# Side-chain substitutions in a minibinder against a DUF3168 protein

The starting design was a 69-residue minibinder with three helices, modelled against the strands and adjoining loops of a DUF3168 domain-containing protein from Cytophagales. All structures and binding outcomes described here were predicted by computer rather than measured.

Target sequence: MSVEEIIYTVLIENLELKDIFNGNILPLTSKKNILPCMLYQVYQVETNATKTSKSLKDDYILKLHIFSEDYKLMIDSVNIIKELLDFKELTDSEDNIIIDLIRFQSYTDEYEELPELYNRTLQFQFHQIRN

Starting binder sequence: HRKYFDFDFSKEASPAEVLEAFREQAIEHSLEEVIAFTRRVIEEYPDDEELVAYFQIRLNMLEKKLAAQ

A model of the two together, with the target as the first chain:
């Protein structure tokens, strides 16, 4: 399983999140514009500080973009997401640890009066363990 | 009240500059002008996945609001 597939699986298998977003947990590139939604984005960060040609771990950022017309829905989902991911190791379907110790880093908030939209973006850092 | 956004797509601009222009100006313009700007952003920056996602969600909501008038 890819890193993205593992993250999607963890998020969609949480029944509270699935209920809150009515299953609208989608990649950032999704064109499905149904609110409320959570859009996930994963990208690799270059780790030149190690100065090695090969590393046992790759550094990644996970962004979760929450969009909602309902402020309380956004706030409630954040606590569930933190409990689900922060300080966790995630496995593939064969119980191999692939995602090493996700750490919450920060969030940013946006409110747009037109069209009356709440957005919170959570940022996590994690490492991928190469097999 | 301005009739169009003060933003020049013919010059280099960062995504941050686009978001700031929207945030500063959208409430001061007509709904049709805000929609036009939002569409233009998506057309001008198709490779910035974050910006496209943000503005596509806005576009859908704005179009629903226009249809409801």

Helix 3 supplied most of the interface. Near its beginning, E50 formed a salt bridge with target K63 and A53 rested on target L28. Further along, Y54, I57 and M61 covered a largely nonpolar surface that included target L35, F67 and L117, while L62 and K65 met the target loop carrying L114. R58 paired with target E112. From helix 1, F22 and R23 reached target E112 and E110, respectively, and V34 of helix 2 touched target L114.

A script chose the mutations. Each candidate was made from, and compared with, the best design up to that point, termed the parent sequence.

## Y54K

In helix 3, Y54 lay against target H65 and F67 and formed hydrogen bonds to H65 and T121. In the prediction, the Y54K variant looked like a better binder than the parent sequence, and it was carried forward.

Lysine kept the F67 contact and the T121 bond but left H65. Its methylene groups could apparently stand in for the ring, and its charge may have suited the nearby target E110 and E112, although no salt bridge appeared in this model.

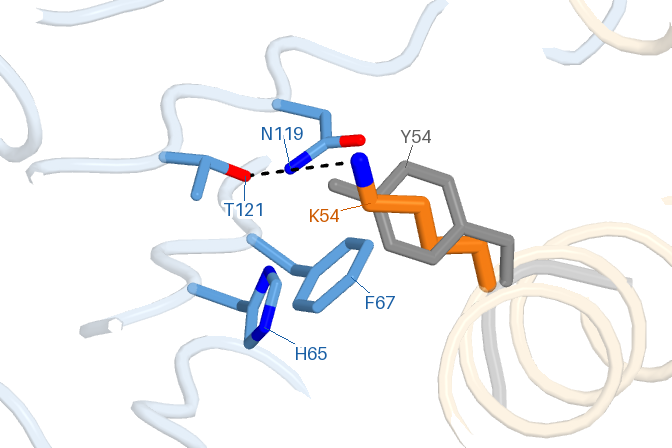
Y54K beside target H65, F67, N119 and T121, with the old side chain in gray, the new one in orange and target residues in blue. Here and below, any dashes link polar atoms that lie close in one sampled model; the text counts only contacts that most of the models share.

## F22W and E50S

F22 of helix 1 touched target E112, while E50 of helix 3 paired with target K63 and leaned on H65. F22W with E50S was judged a loser for predicted binding and was discarded.

W22 still met E112, but S50 only grazed target L28 and H65. Binder R23 gained a salt bridge to E112, and R58 left target L117. Either the bulkier ring or the shortened side chain at position 50 could have been responsible.

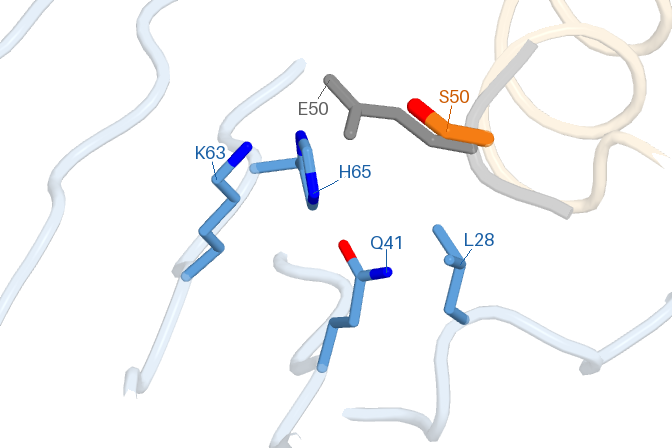
E50S with target L28, Q41, K63 and H65.

## K65L

K65, near the end of helix 3, rested against target L114. Predicted binding strength for the K65L variant seemed far lower than for the parent sequence, so lysine was retained.

The variant could not be placed reliably on the target, leaving no contacts to explain the loss. Leucine might seem a natural partner for another leucine, but lysine's reach, flexibility or charge may have mattered more.

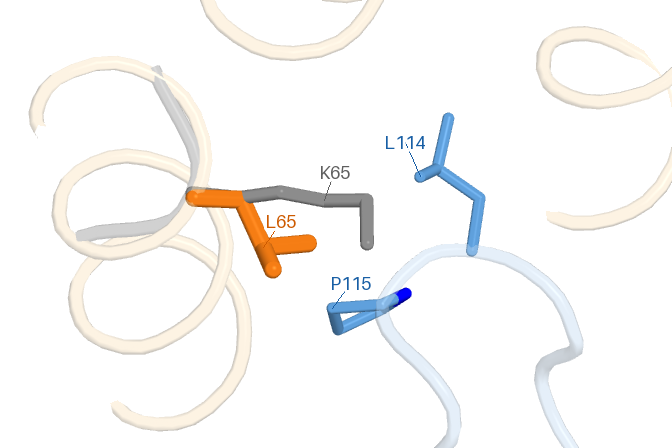
K65L, laid onto the earlier design's pose, with target L114 and P115.

## T38A and K54Y

T38 of helix 2 had no persistent target contact, whereas K54 touched target F67 and bonded to T121. The T38A/K54Y variant looked like a worse binder than the parent sequence in the model and was set aside.

A38 remained off the interface, and binder R58 gained contact with target P115. The restored tyrosine met F67 without its original hydrogen bonds. This agreed with a preference for lysine at position 54, though T38A could have contributed.

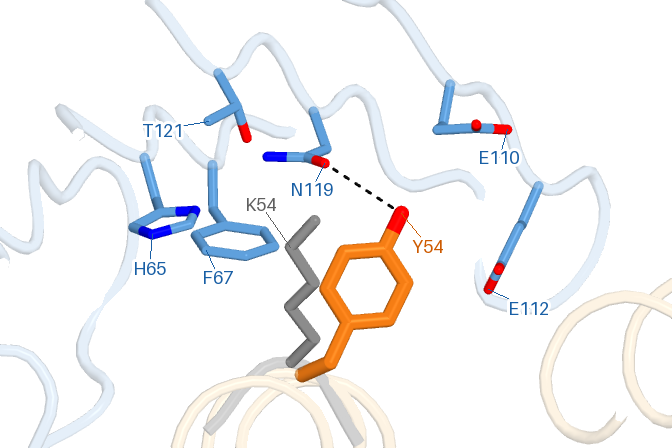
K54Y with target H65, F67, E110, E112, N119 and T121.

## E50Y and I57V

On helix 3, E50 engaged target K63 and H65, and I57 lay against target N33 and F67. E50Y with I57V was a heavy loser for predicted binding, and neither mutation was kept.

No dependable binding arrangement emerged. Valine's shorter side chain may have covered F67 poorly, or tyrosine may have fitted badly at position 50, but the effects could not be separated.

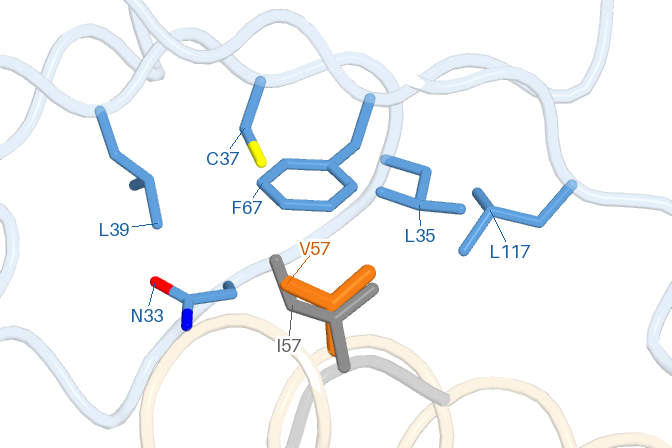
I57V with target N33, L35, C37, L39, F67 and L117.

## E50T and L62I

E50 was paired with target K63, while L62, further along helix 3, touched target L114 and P115. Computed binding strength for the E50T/L62I variant seemed level with that of the parent sequence, which stayed in place.

T50 merely brushed target L28, Q41 and H65, and I62 retained only P115. Binder F22 and R58 also lost their packing against target E112 and L117, respectively. The K63 salt bridge thus appeared dispensable, unless L62I compensated for its loss.

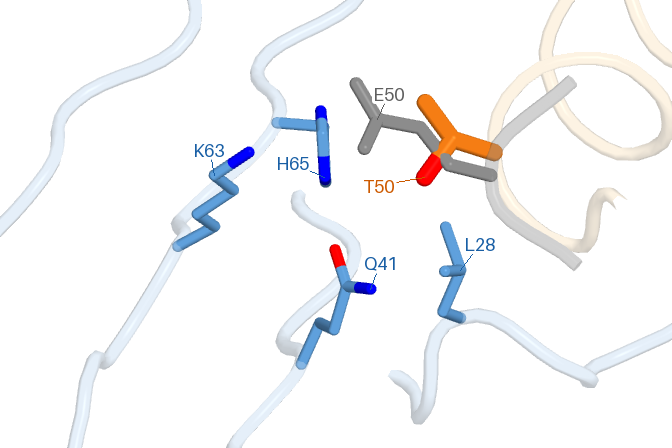
E50T with target L28, Q41, K63 and H65.

## F22Y

The ring of F22 in helix 1 sat against target E112. The modelled F22Y variant looked like a better binder than the parent sequence and replaced it.

Y22 exchanged that contact for a hydrogen bond to the backbone of target L114. Binder A26 also settled against L114, and R23 formed a salt bridge with E112. The added hydroxyl, which phenylalanine and tryptophan both lack, probably helped anchor helix 1 to the target loop.

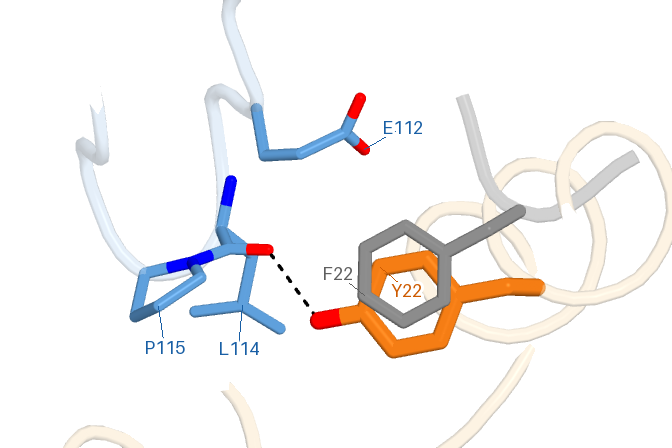
F22Y with target E112, L114 and P115.

## R58L and N60Q

In helix 3, R58 formed salt bridges with target E110 and E112, and N60 touched target N33. R58L with N60Q was a winner for predicted binding by a large margin, and both mutations were carried forward.

L58 nestled against target E112, P115 and L117, while the longer Q60 bonded to the backbone of N33. Binder K54 gained a salt bridge to E112 and L19 came against the same residue, although L62 left P115. Leucine plausibly fitted the nonpolar surface better while lysine took over the charge pairing. Neither mutation was tested alone, so the gain belonged to the pair.

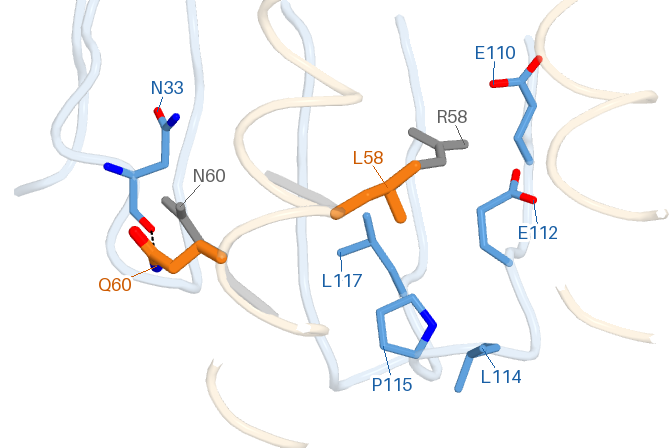
R58L and N60Q with target N33, E110, E112, L114, P115 and L117.

## E50Y and M61W

E50 contacted target Q41, K63 and H65, and M61 of the same helix lay among target L35, E69, P115 and L117. Predicted binding strength for the E50Y/M61W variant seemed far lower than for the parent sequence, and the candidate was dropped.

Y50 met target L28 and H65 and bonded to N119, while W61 lost L117. In helix 1, R23 gained contacts with target E110 and E112 as L19 left E112. Rigid rings may have fitted less well than the flexible chains they replaced, though either mutation could have dominated.

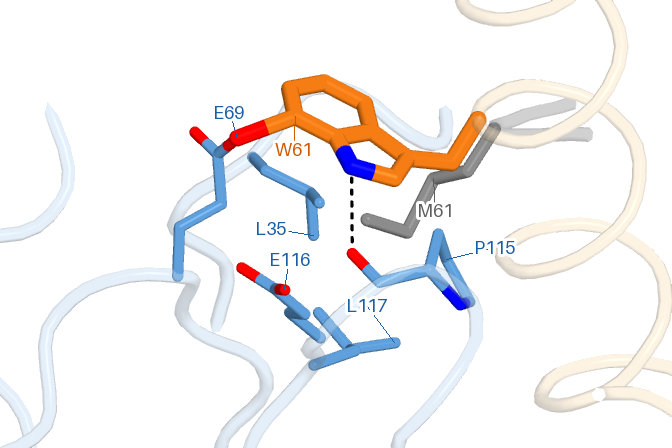
M61W with target L35, E69, P115, E116 and L117.

## E50W and K54Q

E50 paired with target K63, while K54 now touched target F67, bonded to N119 and formed salt bridges with E110 and E112. In the prediction, the E50W/K54Q variant looked like a much worse binder than the parent sequence and was rejected.

W50 lay on target L28 and H65 and bonded to the latter, whereas Q54 kept only F67. Binder R23 picked up E110, but A26 left target L114. Removing the positive charge beside the target glutamates was a likely cost, possibly compounded by tryptophan's bulk.

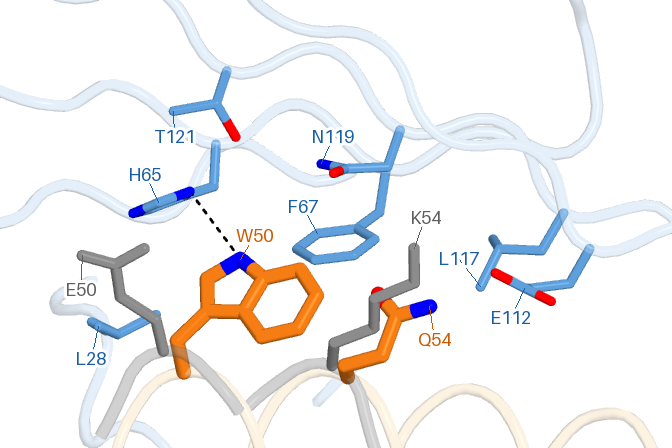
E50W and K54Q with target L28, H65, F67, E112, L117, N119 and T121.

## E44N

E44 of helix 2 made no lasting contact with the target. E44N was judged neutral for predicted binding and was not adopted.

Asparagine likewise found no partner, suggesting that the charge at this position mattered little to the interface.

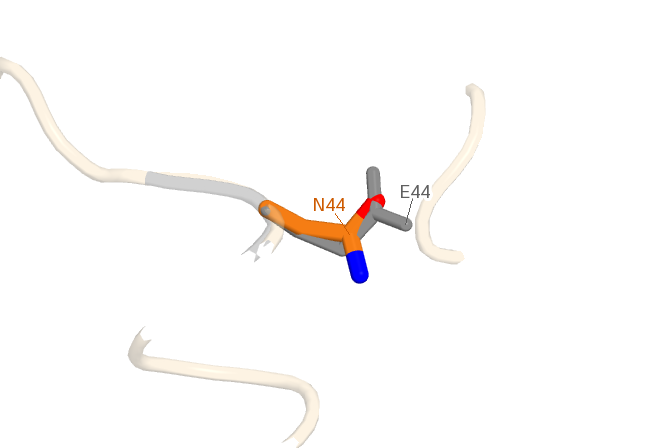
E44N, with no target residue near enough to be drawn.

## E50R

E50 lay against target Q41 and H65 and formed its salt bridge with K63. Modelled binding strength for the E50R variant seemed level with that of the parent sequence, so glutamate remained.

Arginine instead paired with target E110 and bonded to N119, while binder K54 lost its own bond to N119. Binder A53 left target L28, and E49 and L62 gained target T29 and P115, respectively. The charge reversal was probably tolerated because a flexible side chain could trade one polar partner for another.

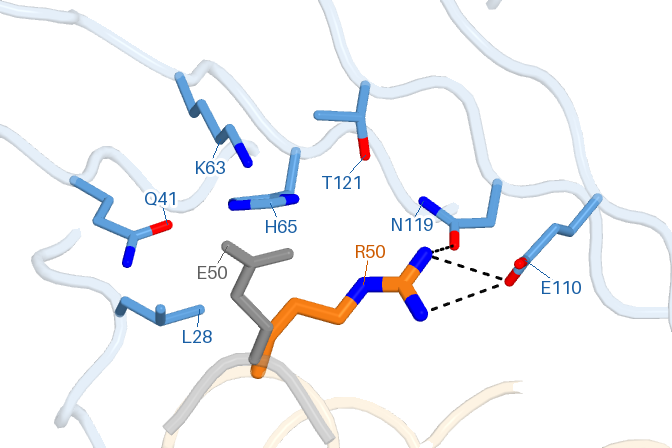
E50R with target L28, Q41, K63, H65, E110, N119 and T121.

## K54Y and L58R

K54 engaged target F67, E110, E112 and N119, and L58 rested on target E112, P115 and L117. The K54Y/L58R variant, which restored both starting residues, looked like a far worse binder than the parent sequence in the model and was discarded.

Y54 recovered its bonds to target H65 and T121, but R58 touched only E112, without a salt bridge. Binder L19 and A26 also lost their target contacts. The decline probably reflected the combined loss of charge pairing and nonpolar packing.

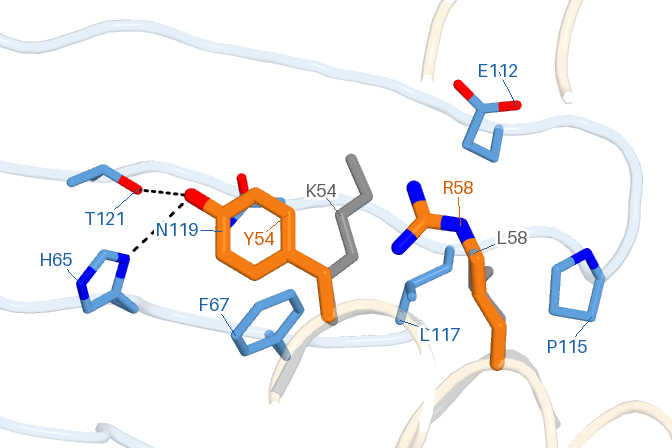
K54Y and L58R with target H65, F67, E112, P115, L117, N119 and T121.

## Q56R

Q56 of helix 3 made only glancing contact with target N33. Q56R counted as neutral for predicted binding and was not carried forward.

Arginine lay against target K31, bringing like charges close together. Any benefit from the added packing may have been cancelled by repulsion.

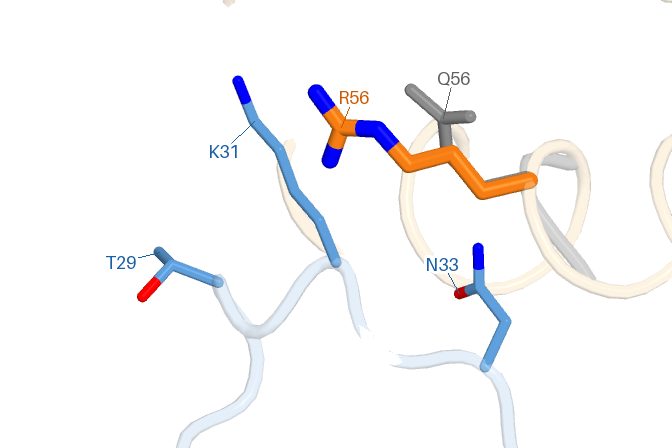
Q56R with target T29, K31 and N33.

## T38A and Y45N

Neither T38 in helix 2 nor Y45 in the following loop consistently touched the target. Computed binding strength for the T38A/Y45N variant seemed level with that of the parent sequence, which was kept.

Both replacements also stayed off the interface. This tolerance of A38 suggested that K54Y had caused the earlier decline of the T38A/K54Y candidate.

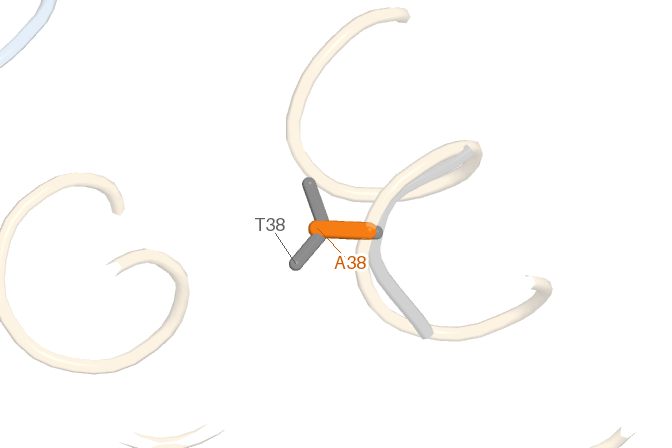
T38A, with no target residue close enough to be shown.

## K3F and L62V

K3, in the binder's N-terminal loop, had no regular target partner, while L62 of helix 3 touched target L114. The modelled K3F/L62V variant looked like neither a better nor a worse binder than the parent sequence and was not adopted.

F3 remained unengaged, V62 met target L114 and P115, and binder L31 also reached L114. Together with the isoleucine result, this suggested that position 62 accepted several aliphatic side chains.

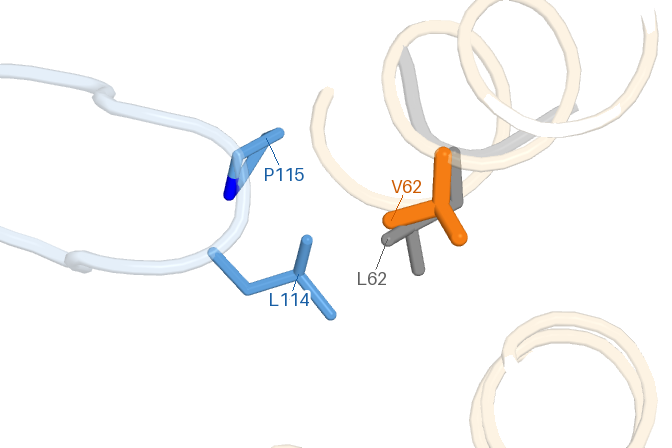
L62V with target L114 and P115.

## The design combining F22Y, Y54K, R58L and N60Q

The best design overall carried F22Y, Y54K, R58L and N60Q. It was predicted to bind far better than the starting design, and its interface was modelled with confidence.

Final binder sequence: HRKYFDFDFSKEASPAEVLEAYREQAIEHSLEEVIAFTRRVIEEYPDDEELVAKFQILLQMLEKKLAAQ

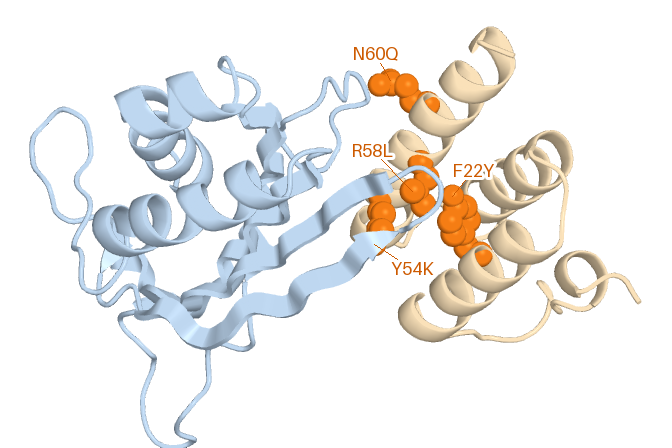
The whole final complex, with the target in pale blue, the binder in pale orange and the side chains that differ from the start as orange spheres.

The predictions favored a binder whose third helix combined aliphatic packing with a well-placed positive charge. Lysine at position 54 was preferred to tyrosine, and in the final model it both covered target F67 and paired with E110 and E112. Binder I57, L58 and M61 lined the nonpolar surface of target L35, F67, P115 and L117, with L58 supported only jointly with Q60 and its backbone bond to target N33. At the target's L114 loop, the preferred binder residues were a hydrogen-bonding tyrosine at position 22 and lysine at 65.

Binder position 50 tolerated glutamate, arginine and apparently threonine, and position 62 accepted leucine, isoleucine or valine. The mutations tried at 3, 38, 44, 45 and 56 appeared to matter little. The predictions argued most directly against leucine at 65 and against giving up K54. Every candidate with an aromatic residue at 50 also fared far worse, although each carried a second mutation. F22W, E50S, I57V, L58R and M61W likewise occurred only in unfavorable pairs, which made them changes to treat with caution rather than individually established liabilities.